# Recognition of a mouse Ly6/PLAUR protein by a nanobody

The target is the phospholipase A2 inhibitor and Ly6/PLAUR domain-containing protein of Mus musculus.

Target sequence: CPLTCEVCKGSGHTCSGKMKTCEDGKDACVVLVSESSTKGRKSVNTFKACMKYKDCYSGFVSTTMTPSDYMVSNAHCCQSDGCNSGSVPPPLNNRTENGLMCPSCIAPFQETCPGTQAARCVGRETHCIYFAGNVQAGIIHTKFATRGCATESACHTKAGAEVPSAFYLYFLRRADCLPAPYPPGRGE

Starting nanobody, numbered sequentially along the chain: EVQLVESGGGVVQPGGSLRLSCAASGFVGYVLAEYWYRQAAGIERELIASITFDGTTTYADSVKGRFTISRDNSENTMYLQMNSLRAEDTGLYYCVKIFLNPFGFILAFEVWGQGTLVTVSS

The two are predicted to dock like this:
């Protein structure tokens, strides 16, 4: 009995679309609202999709690479027909620095990035991530790598995960997630 | 806010040349692809040239061999060199950029310019 999910994407805190039968291996529905910044350009997006339940996290995620490059999201994952038809609350975007730091980098088009800069973690971001792999956007495939601060919830994402978004599909080959170290030191 | 500004349009005789420019202002993202479209009066927009992040170019059959798309990554500027212009090349030329955010659950978005007019007449 294949699972049926609502599928849509849109600007803002809601979207609606048609019910679609999920492909083999996709045993969950997701609804996700995100608030993000890319080089300072802010956006709010919602998407609904089929995905693998093992890759789906219900709850709040925050990641920060720079003050101008970050994403916060809320998601709900579920496993019955049409269960993602509603919405989730907008994520709380707390940009207050919490004193932790992580190696930081943004490497579009490459599968590795050196963490030679530092991200200042905010809010509940207590972990450092290193995510890398492929991203698919329509007919275009490319590599990506990024390092930065994240909430502990980001550690749910593992290598081998397929992560949908409003416009992309990410295939993670690296998903390191470790507690953030001490605040930036004095070079001691 | 990202804005794209086209320039270089104008009036030119058949057989002449023009070079269009598309400059981005404000936000400078991670560019996945860039396009030139044209729209003649009463006709739908036509994709005439593209360049992707890896430098791969494509052209509509109607402009192959006459038009060349290029970019200057250091200046966030894309160009369309138009040679051997014909009357049917008359139209409004738009640039489009597709921006990539490599973080997690977000984003491509496309940004369109306002267009620059090219008129090819005797």
């Amino acid at each position: 009995c294949p699972l049926t999910c609502e599928v849509c994407k849109g600007s803002g805190h809601t979207c609606s679309g048609k019910m679609k039968t999920c492909e083999d291996g996709k045993d969950a529905c997701v609804v996700l609202v995100s608030e993000s910044s890319t080089k300072g350009r802010k956006s709010v997006n919602t998407f609904k999709a089929c995905m693998k339940y093992k890759d789906c996290y219900s709850g709040f995620v925050s990641t920060t690479m720079t003050p101008s490059d970050y994403m916060v999201s809320n998601a709900h994952c579920c496993q019955s027909d049409g269960c993602n038809s509603g919405s989730v609350p907008p994520p709380l975007n707390n940009r207050t620095e919490n004193g932790l730091m992580c190696p930081s980098c943004i490497a579009p088009f490459q599968e590795t990035c050196p963490g030679t800069q530092a991200a200042r973690c905010v809010g509940r971001e207590t972990h450092c991530i290193y995510f890398a792999g492929n991203v698919q956007a329509g007919i275009i495939h490319t590599k990506f790598a990024t390092r930065g601060c994240a909430t502990e919830s980001a550690c749910h994402t593992k290598a081998g995960a397929e992560v949908p978004s409003a416009f992309y599909l990410y295939f993670l080959r690296r998903a390191d997630c470790l507690p953030a170290p001490y605040p930036p030191g004095r070079g001691e | 806010e990202v804005q794209l500004v086209e320039s270089g349009g104008g009036v030119v005789q058949p057989g002449g040349s023009l070079r269009l420019s598309c400059a981005a202002s404000g936000f400078v993202g991670y560019v996945l692809a860039e396009y030139w479209y044209r729209q003649a009066a009463g006709i739908e927009r036509e994709l005439i040239a593209s360049i992707t992040f890896d430098g791969t170019t494509t052209y509509a059959d109607s402009v192959k061999g006459r038009f060349t798309i290029s970019r200057d990554n250091s200046e966030n500027t894309m160009y369309l060199q138009m040679n051997s212009l014909r009357a049917e090349d008359t139209g409004l030329y738009y640039c489009v950029k597709i921006f990539l955010n490599p973080f997690g659950f977000i984003l491509a978005f496309e940004v369109w310019g306002q267009g620059t007019l090219v008129t090819v007449s005797s």

Nothing here has been assayed; every structure and every effect on binding is a model's prediction.

## 1. F103L + F105R + I106V

With F103L + F105R + I106V in CDR3, the binder is predicted to bind more avidly than the starting design, which cannot be placed reliably on the target. L103 lies against target M65, D69, Y70 and I106, its backbone hydrogen-bonded to T63. R105 combines a long nonpolar stem with a polar tip, packing against target L32 and V61 while hydrogen-bonding to S73 and the Y57 backbone. V106 only grazes target S165. The credit cannot be divided, and all three replacements enter the reference, the best design so far.

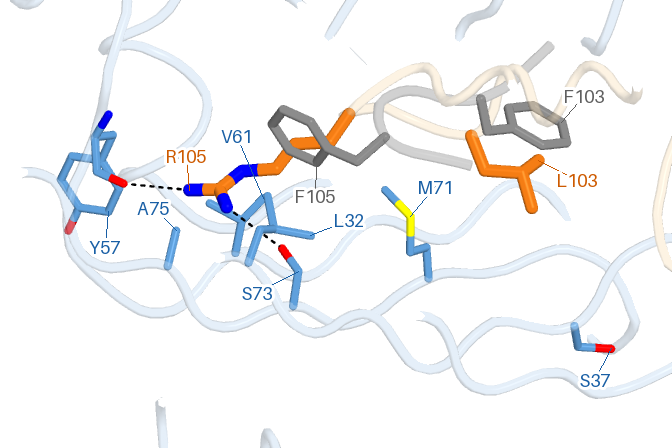
F105R and F103L near target L32, Y57, V61 and S73, with old side chains gray, new ones orange and target residues blue. Only one of the repeated predictions is pictured each time, with dashes for its possible hydrogen bonds; the text follows the consensus of the predictions, so the two can differ.

## 2. V28T + V106I

Carrying V28T + V106I, the modelled complex is probably less stable than the reference. In CDR1, V28 rests against target R41, whereas threonine finds no steady partner. Binder I106 reaches target N45, but R105 loses its hydrogen bond to the target's Y57 backbone. These losses may outweigh the packing gained elsewhere, and neither replacement is kept.

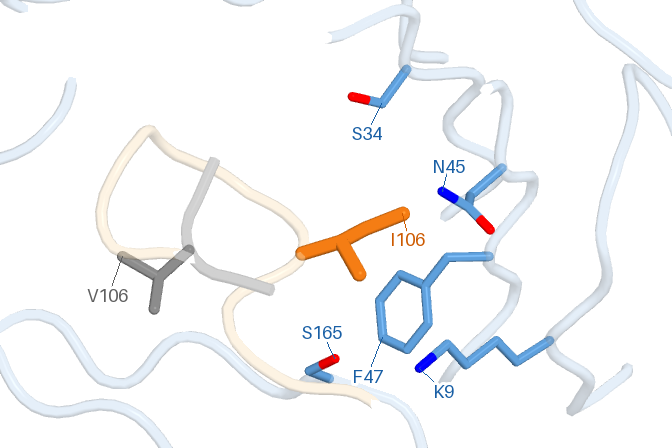
V106I near target N45, F47 and S165, with the old binder overlaid on the new pose.

## 3. G29E + Y35V + P102L

G29E + Y35V + P102L seems to diminish predicted affinity. The CDR1 residues G29 and Y35 hardly meet the target, while P102 in CDR3 contacts target F144 and makes a backbone hydrogen bond to T146. The new design has no dependable pose, so the cause cannot be traced. The reference stands.

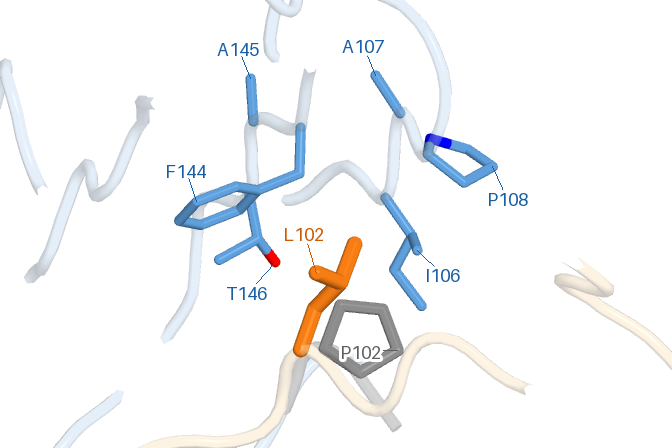
P102L among target I106, P108, F144 and T146.

## 4. V31T

With V31T, the binder is expected to bind much as before. Valine and threonine both merely skim target F109, so this CDR1 position is probably too peripheral for a hydroxyl to matter. Valine stays.

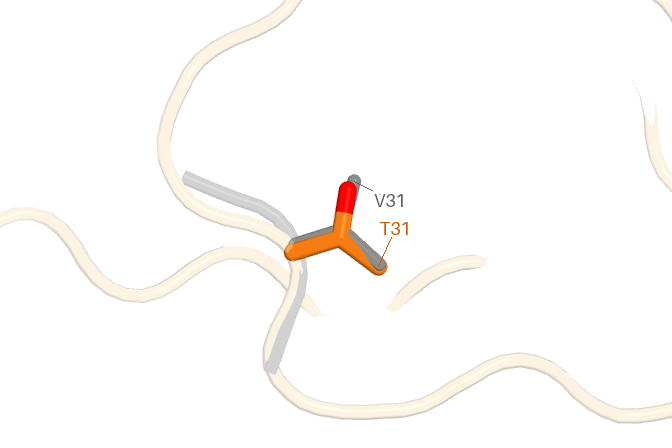
V31T, with no target residue near enough to be drawn.

## 5. R105T

Carrying R105T, the computed complex appears far less stable than the reference. Arginine spans target L32, V61, Y57 and S73; with threonine, no reliable pose remains. A short, branched side chain presumably cannot reach these partners, and R105 is retained.

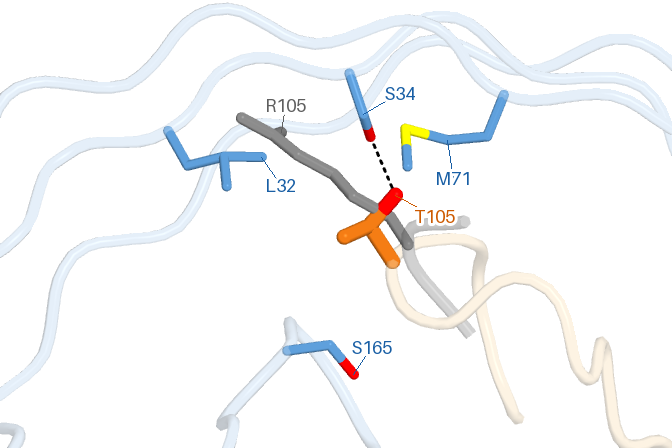
R105T near target L32, S34, M71 and S165, with the old binder superimposed on the new pose.

## 6. I98R

I98R is predicted to diminish affinity sharply. At the base of CDR3, I98 leans on the ring of target Y168, whereas the arginine variant cannot be placed with confidence. A long, charged side chain may disturb that packing or the footing of the loop. The replacement is discarded.

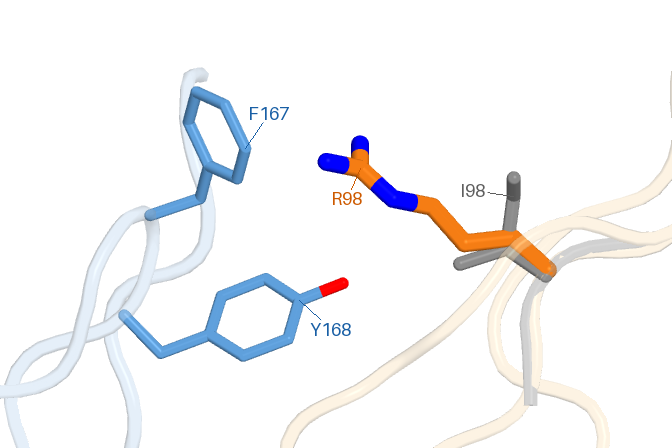
I98R beside target F167 and Y168, with the old binder overlaid on the new pose.

## 7. V31W + E110D

With V31W + E110D, the binder is expected to bind less avidly. V31 only brushes target F109, and E110 in CDR3 is equally marginal at target K9 and Y168, yet the new design lacks a convincing pose. Such faint contacts do not explain the decline. Neither replacement is kept.

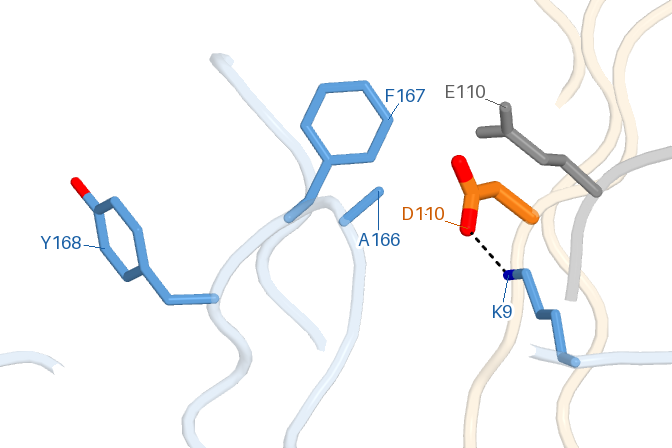
E110D near target K9, F167 and Y168.

## 8. N101R + L107D

Carrying N101R + L107D in CDR3, the modelled complex appears more stable than the reference. N101 scarcely reaches the target, but the longer arginine hydrogen-bonds to target S36 and S43. Position 107 remains loosely in touch with target S165, where aspartate may suit the polar surroundings better than leucine. Neither effect is isolated, and both replacements join the reference.

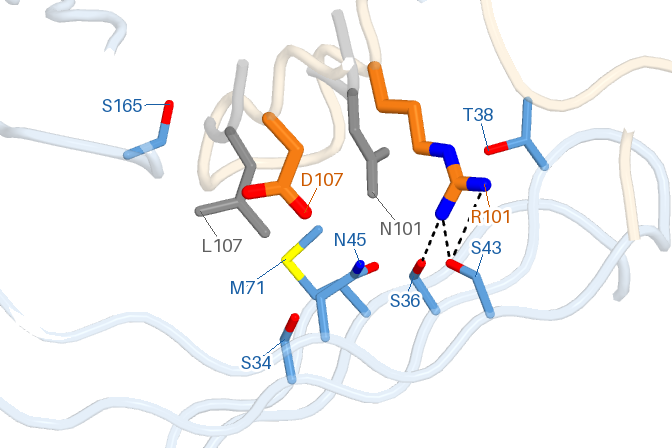
L107D and N101R near target S34, S36, S43 and S165.

## 9. P102I

P102I seems to enhance predicted affinity. Isoleucine keeps proline's contacts with target I106, P108 and F144, and trades the backbone hydrogen bond to T146 for packing against that residue. Fuller occupation of this largely nonpolar patch probably outweighs the losses, which include the bond from R101 to target S36. This design becomes the reference.

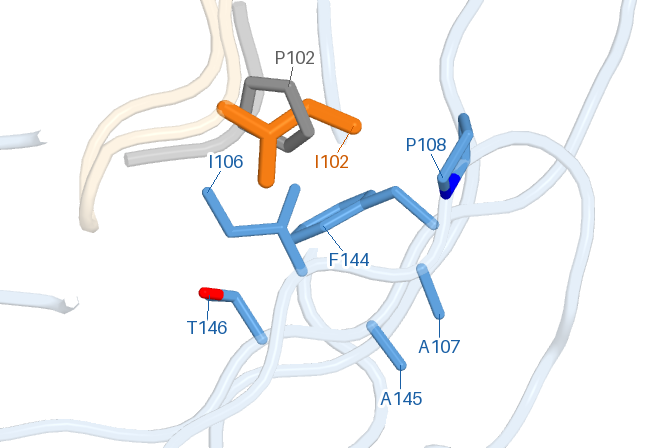
P102I among target I106, P108, F144 and T146.

## 10. L103K + R105Y

With L103K + R105Y, the binder is predicted to bind less avidly. K103 keeps most of leucine's partners but leaves target D69 for S36, forming no salt bridge. Y105 gives up arginine's contacts with target L32, F47 and the P164 backbone; it packs against T63, M71, F131 and Y170 and hydrogen-bonds to T157. Either change could be responsible, and the reference stands.

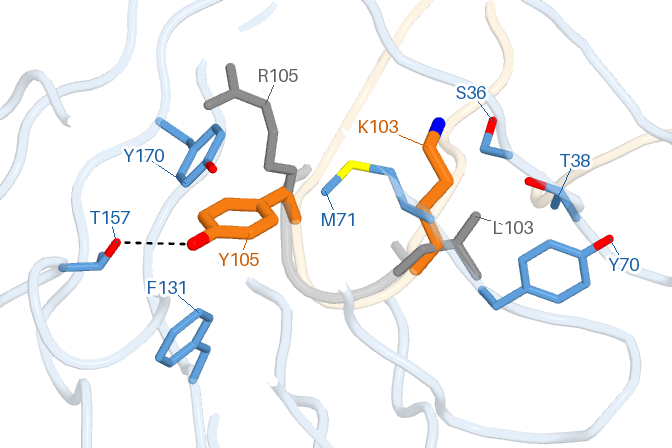
L103K and R105Y near target S36, Y70, M71, F131 and T157.

## 11. L32M + F53Y

Carrying L32M + F53Y, the computed complex appears about as stable as the reference. In CDR1, M32 retains leucine's partners, target I140 and T142, and extends to V135 and A137. In CDR2, Y53 gains a hydrogen bond to target T142 but loses contact with I140. These exchanges bring no evident benefit and are not adopted.

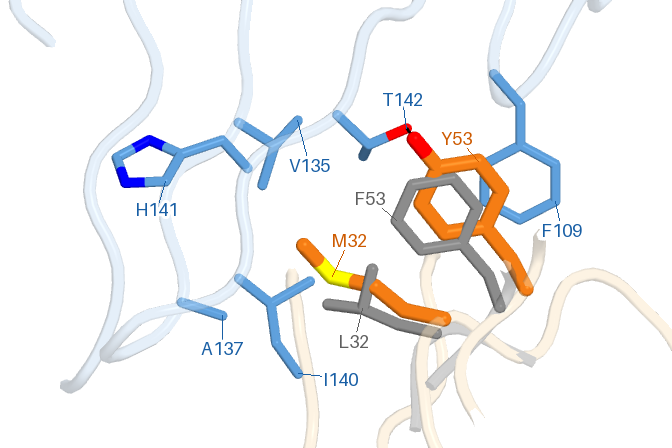
L32M and F53Y beside target F109, V135, A137, I140 and T142.

## 12. G104Y + A108M

G104Y + A108M in CDR3 seems to leave predicted affinity intact. Where glycine makes little contact, Y104 meets target V61, T63, F131 and A154 and hydrogen-bonds to T157. M108 keeps alanine's packing against target Y168, adding A137 and backbone bonds to K9 and Y168. Losses elsewhere, including the bond from L103 to target T63, may offset these gains. The reference is unchanged.

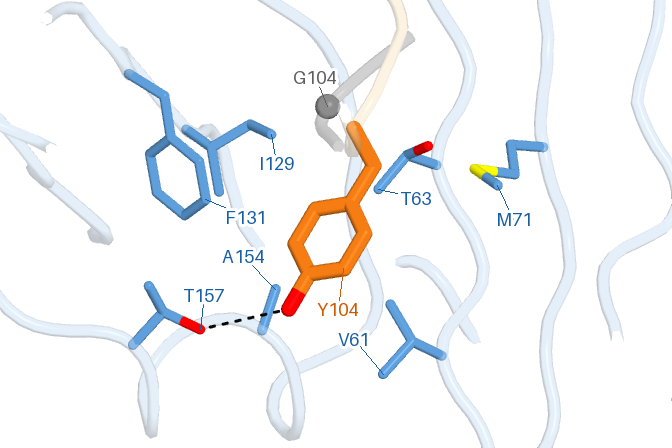
G104Y among target V61, T63, F131, A154 and T157.

## 13. V28T + R105Y

With V28T + R105Y, the binder is expected to bind about as before. T28 settles against target R41, which valine here only grazes. Y105 again leaves target L32, F47 and P164 for F131 and a hydrogen bond to T157. Tyrosine thus seems tolerable, which casts suspicion on L103K in design 10 without proving it responsible. Neither replacement is carried forward.

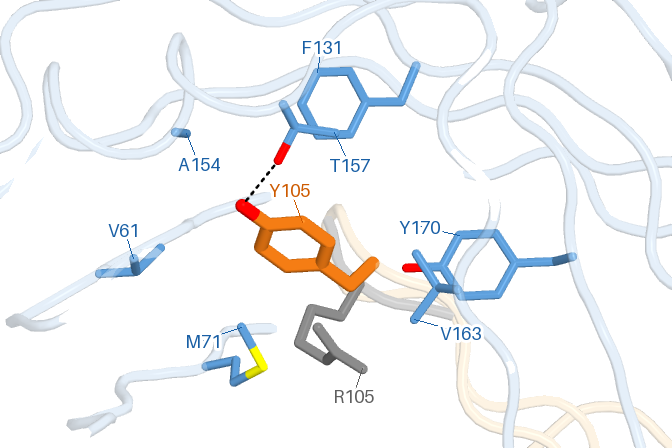
R105Y near target M71, F131, T157 and Y170.

## 14. T52I

Carrying T52I, the modelled complex appears slightly more stable than the reference. This CDR2 position touches target I140 both before and after, so the small gain plausibly comes from pairing two wholly nonpolar side chains. I52 enters the reference.

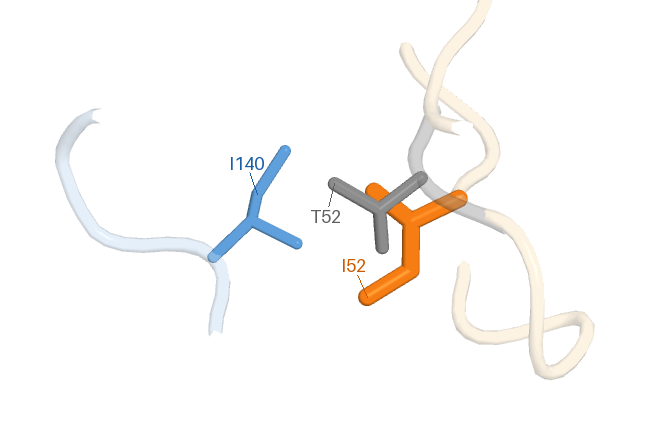
T52I beside target I140.

## 15. F53Y

F53Y alone is predicted to leave affinity essentially intact. Either ring lies against target F109, I140 and T142. Tyrosine adds a hydrogen bond to the target's H141 backbone, while R105 loses its bond to target P164. As in design 11, the hydroxyl appears to offer no net advantage, and phenylalanine stays.

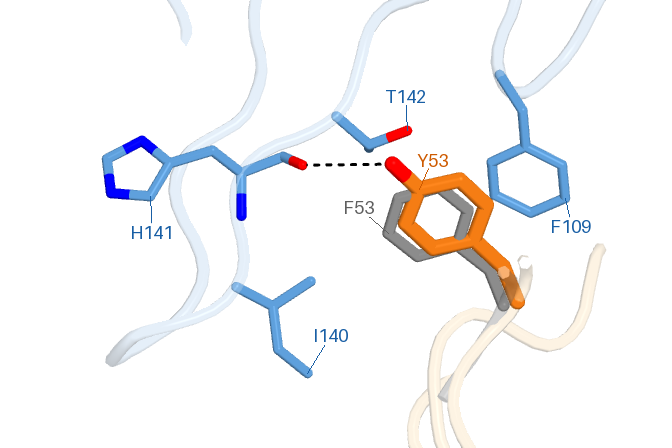
F53Y beside target F109, I140, H141 and T142.

## 16. R101N + L103P + A108V

With R101N + L103P + A108V, the binder is expected to bind far less avidly. N101 hydrogen-bonds to target T38, where arginine by now makes only light contact. P103, having no backbone NH to donate, loses leucine's hydrogen bond to target T63, and packing against M71 goes too. V108 still touches target Y168 but lacks alanine's backbone bond to it. The lost backbone bonds are a plausible cause, although no replacement is isolated. All three are discarded.

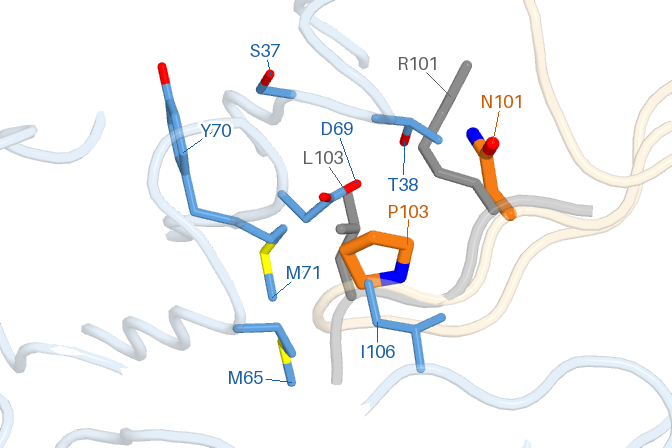
L103P and R101N near target T38, D69, Y70 and M71.

## What the target asks of a binder

The best is design 14, which carries T52I + N101R + P102I + F103L + F105R + I106V + L107D. It has a confidently modelled interface and is predicted to bind far better than the starting design.

Final sequence: EVQLVESGGGVVQPGGSLRLSCAASGFVGYVLAEYWYRQAAGIERELIASIIFDGTTTYADSVKGRFTISRDNSENTMYLQMNSLRAEDTGLYYCVKIFLRILGRVDAFEVWGQGTLVTVSS

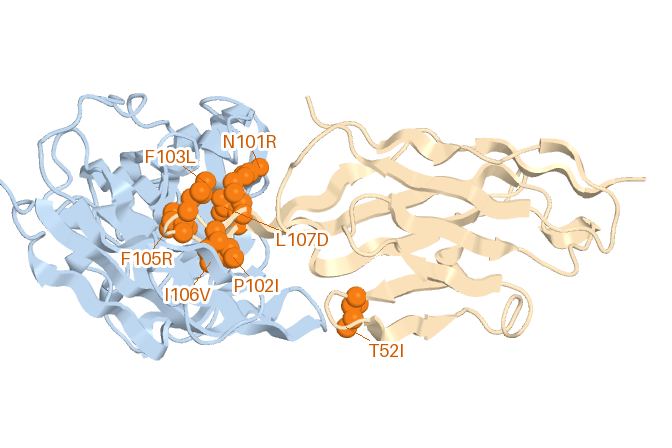
The whole final complex, with the target pale blue, the binder pale orange and side chains that differ from the start as orange spheres.

The predictions favor an interface carried by CDR3. At binder position 102 they prefer isoleucine to proline against target I106, P108, F144 and T146. At 103 they favor leucine, lying along target D69, Y70 and M71 with its backbone bonded to T63. Position 105 seems to need a large side chain with both nonpolar surface and a polar tip: arginine serves, and tyrosine appears tolerable. R101 and D107 are favored as a pair, with D107 ultimately hydrogen-bonded to target S165. V106 packs against target F144 and Y170, and binder residues 106 to 108 make backbone hydrogen bonds to target Y168.

Around this loop, the favored side chains are aromatic or aliphatic. Binder Y30, L32, I52, F53 and L100 together cover target F109, I140 and T142, while F27 and V28 meet target T38, K39 and R41.

The predictions argue most directly against threonine at binder position 105 and arginine at 98. Lysine or proline at 103 is also suspect, though each is seen only alongside other replacements. Extra bulk at 104 and 108, or a hydroxyl at 53, adds contacts without improving predicted binding.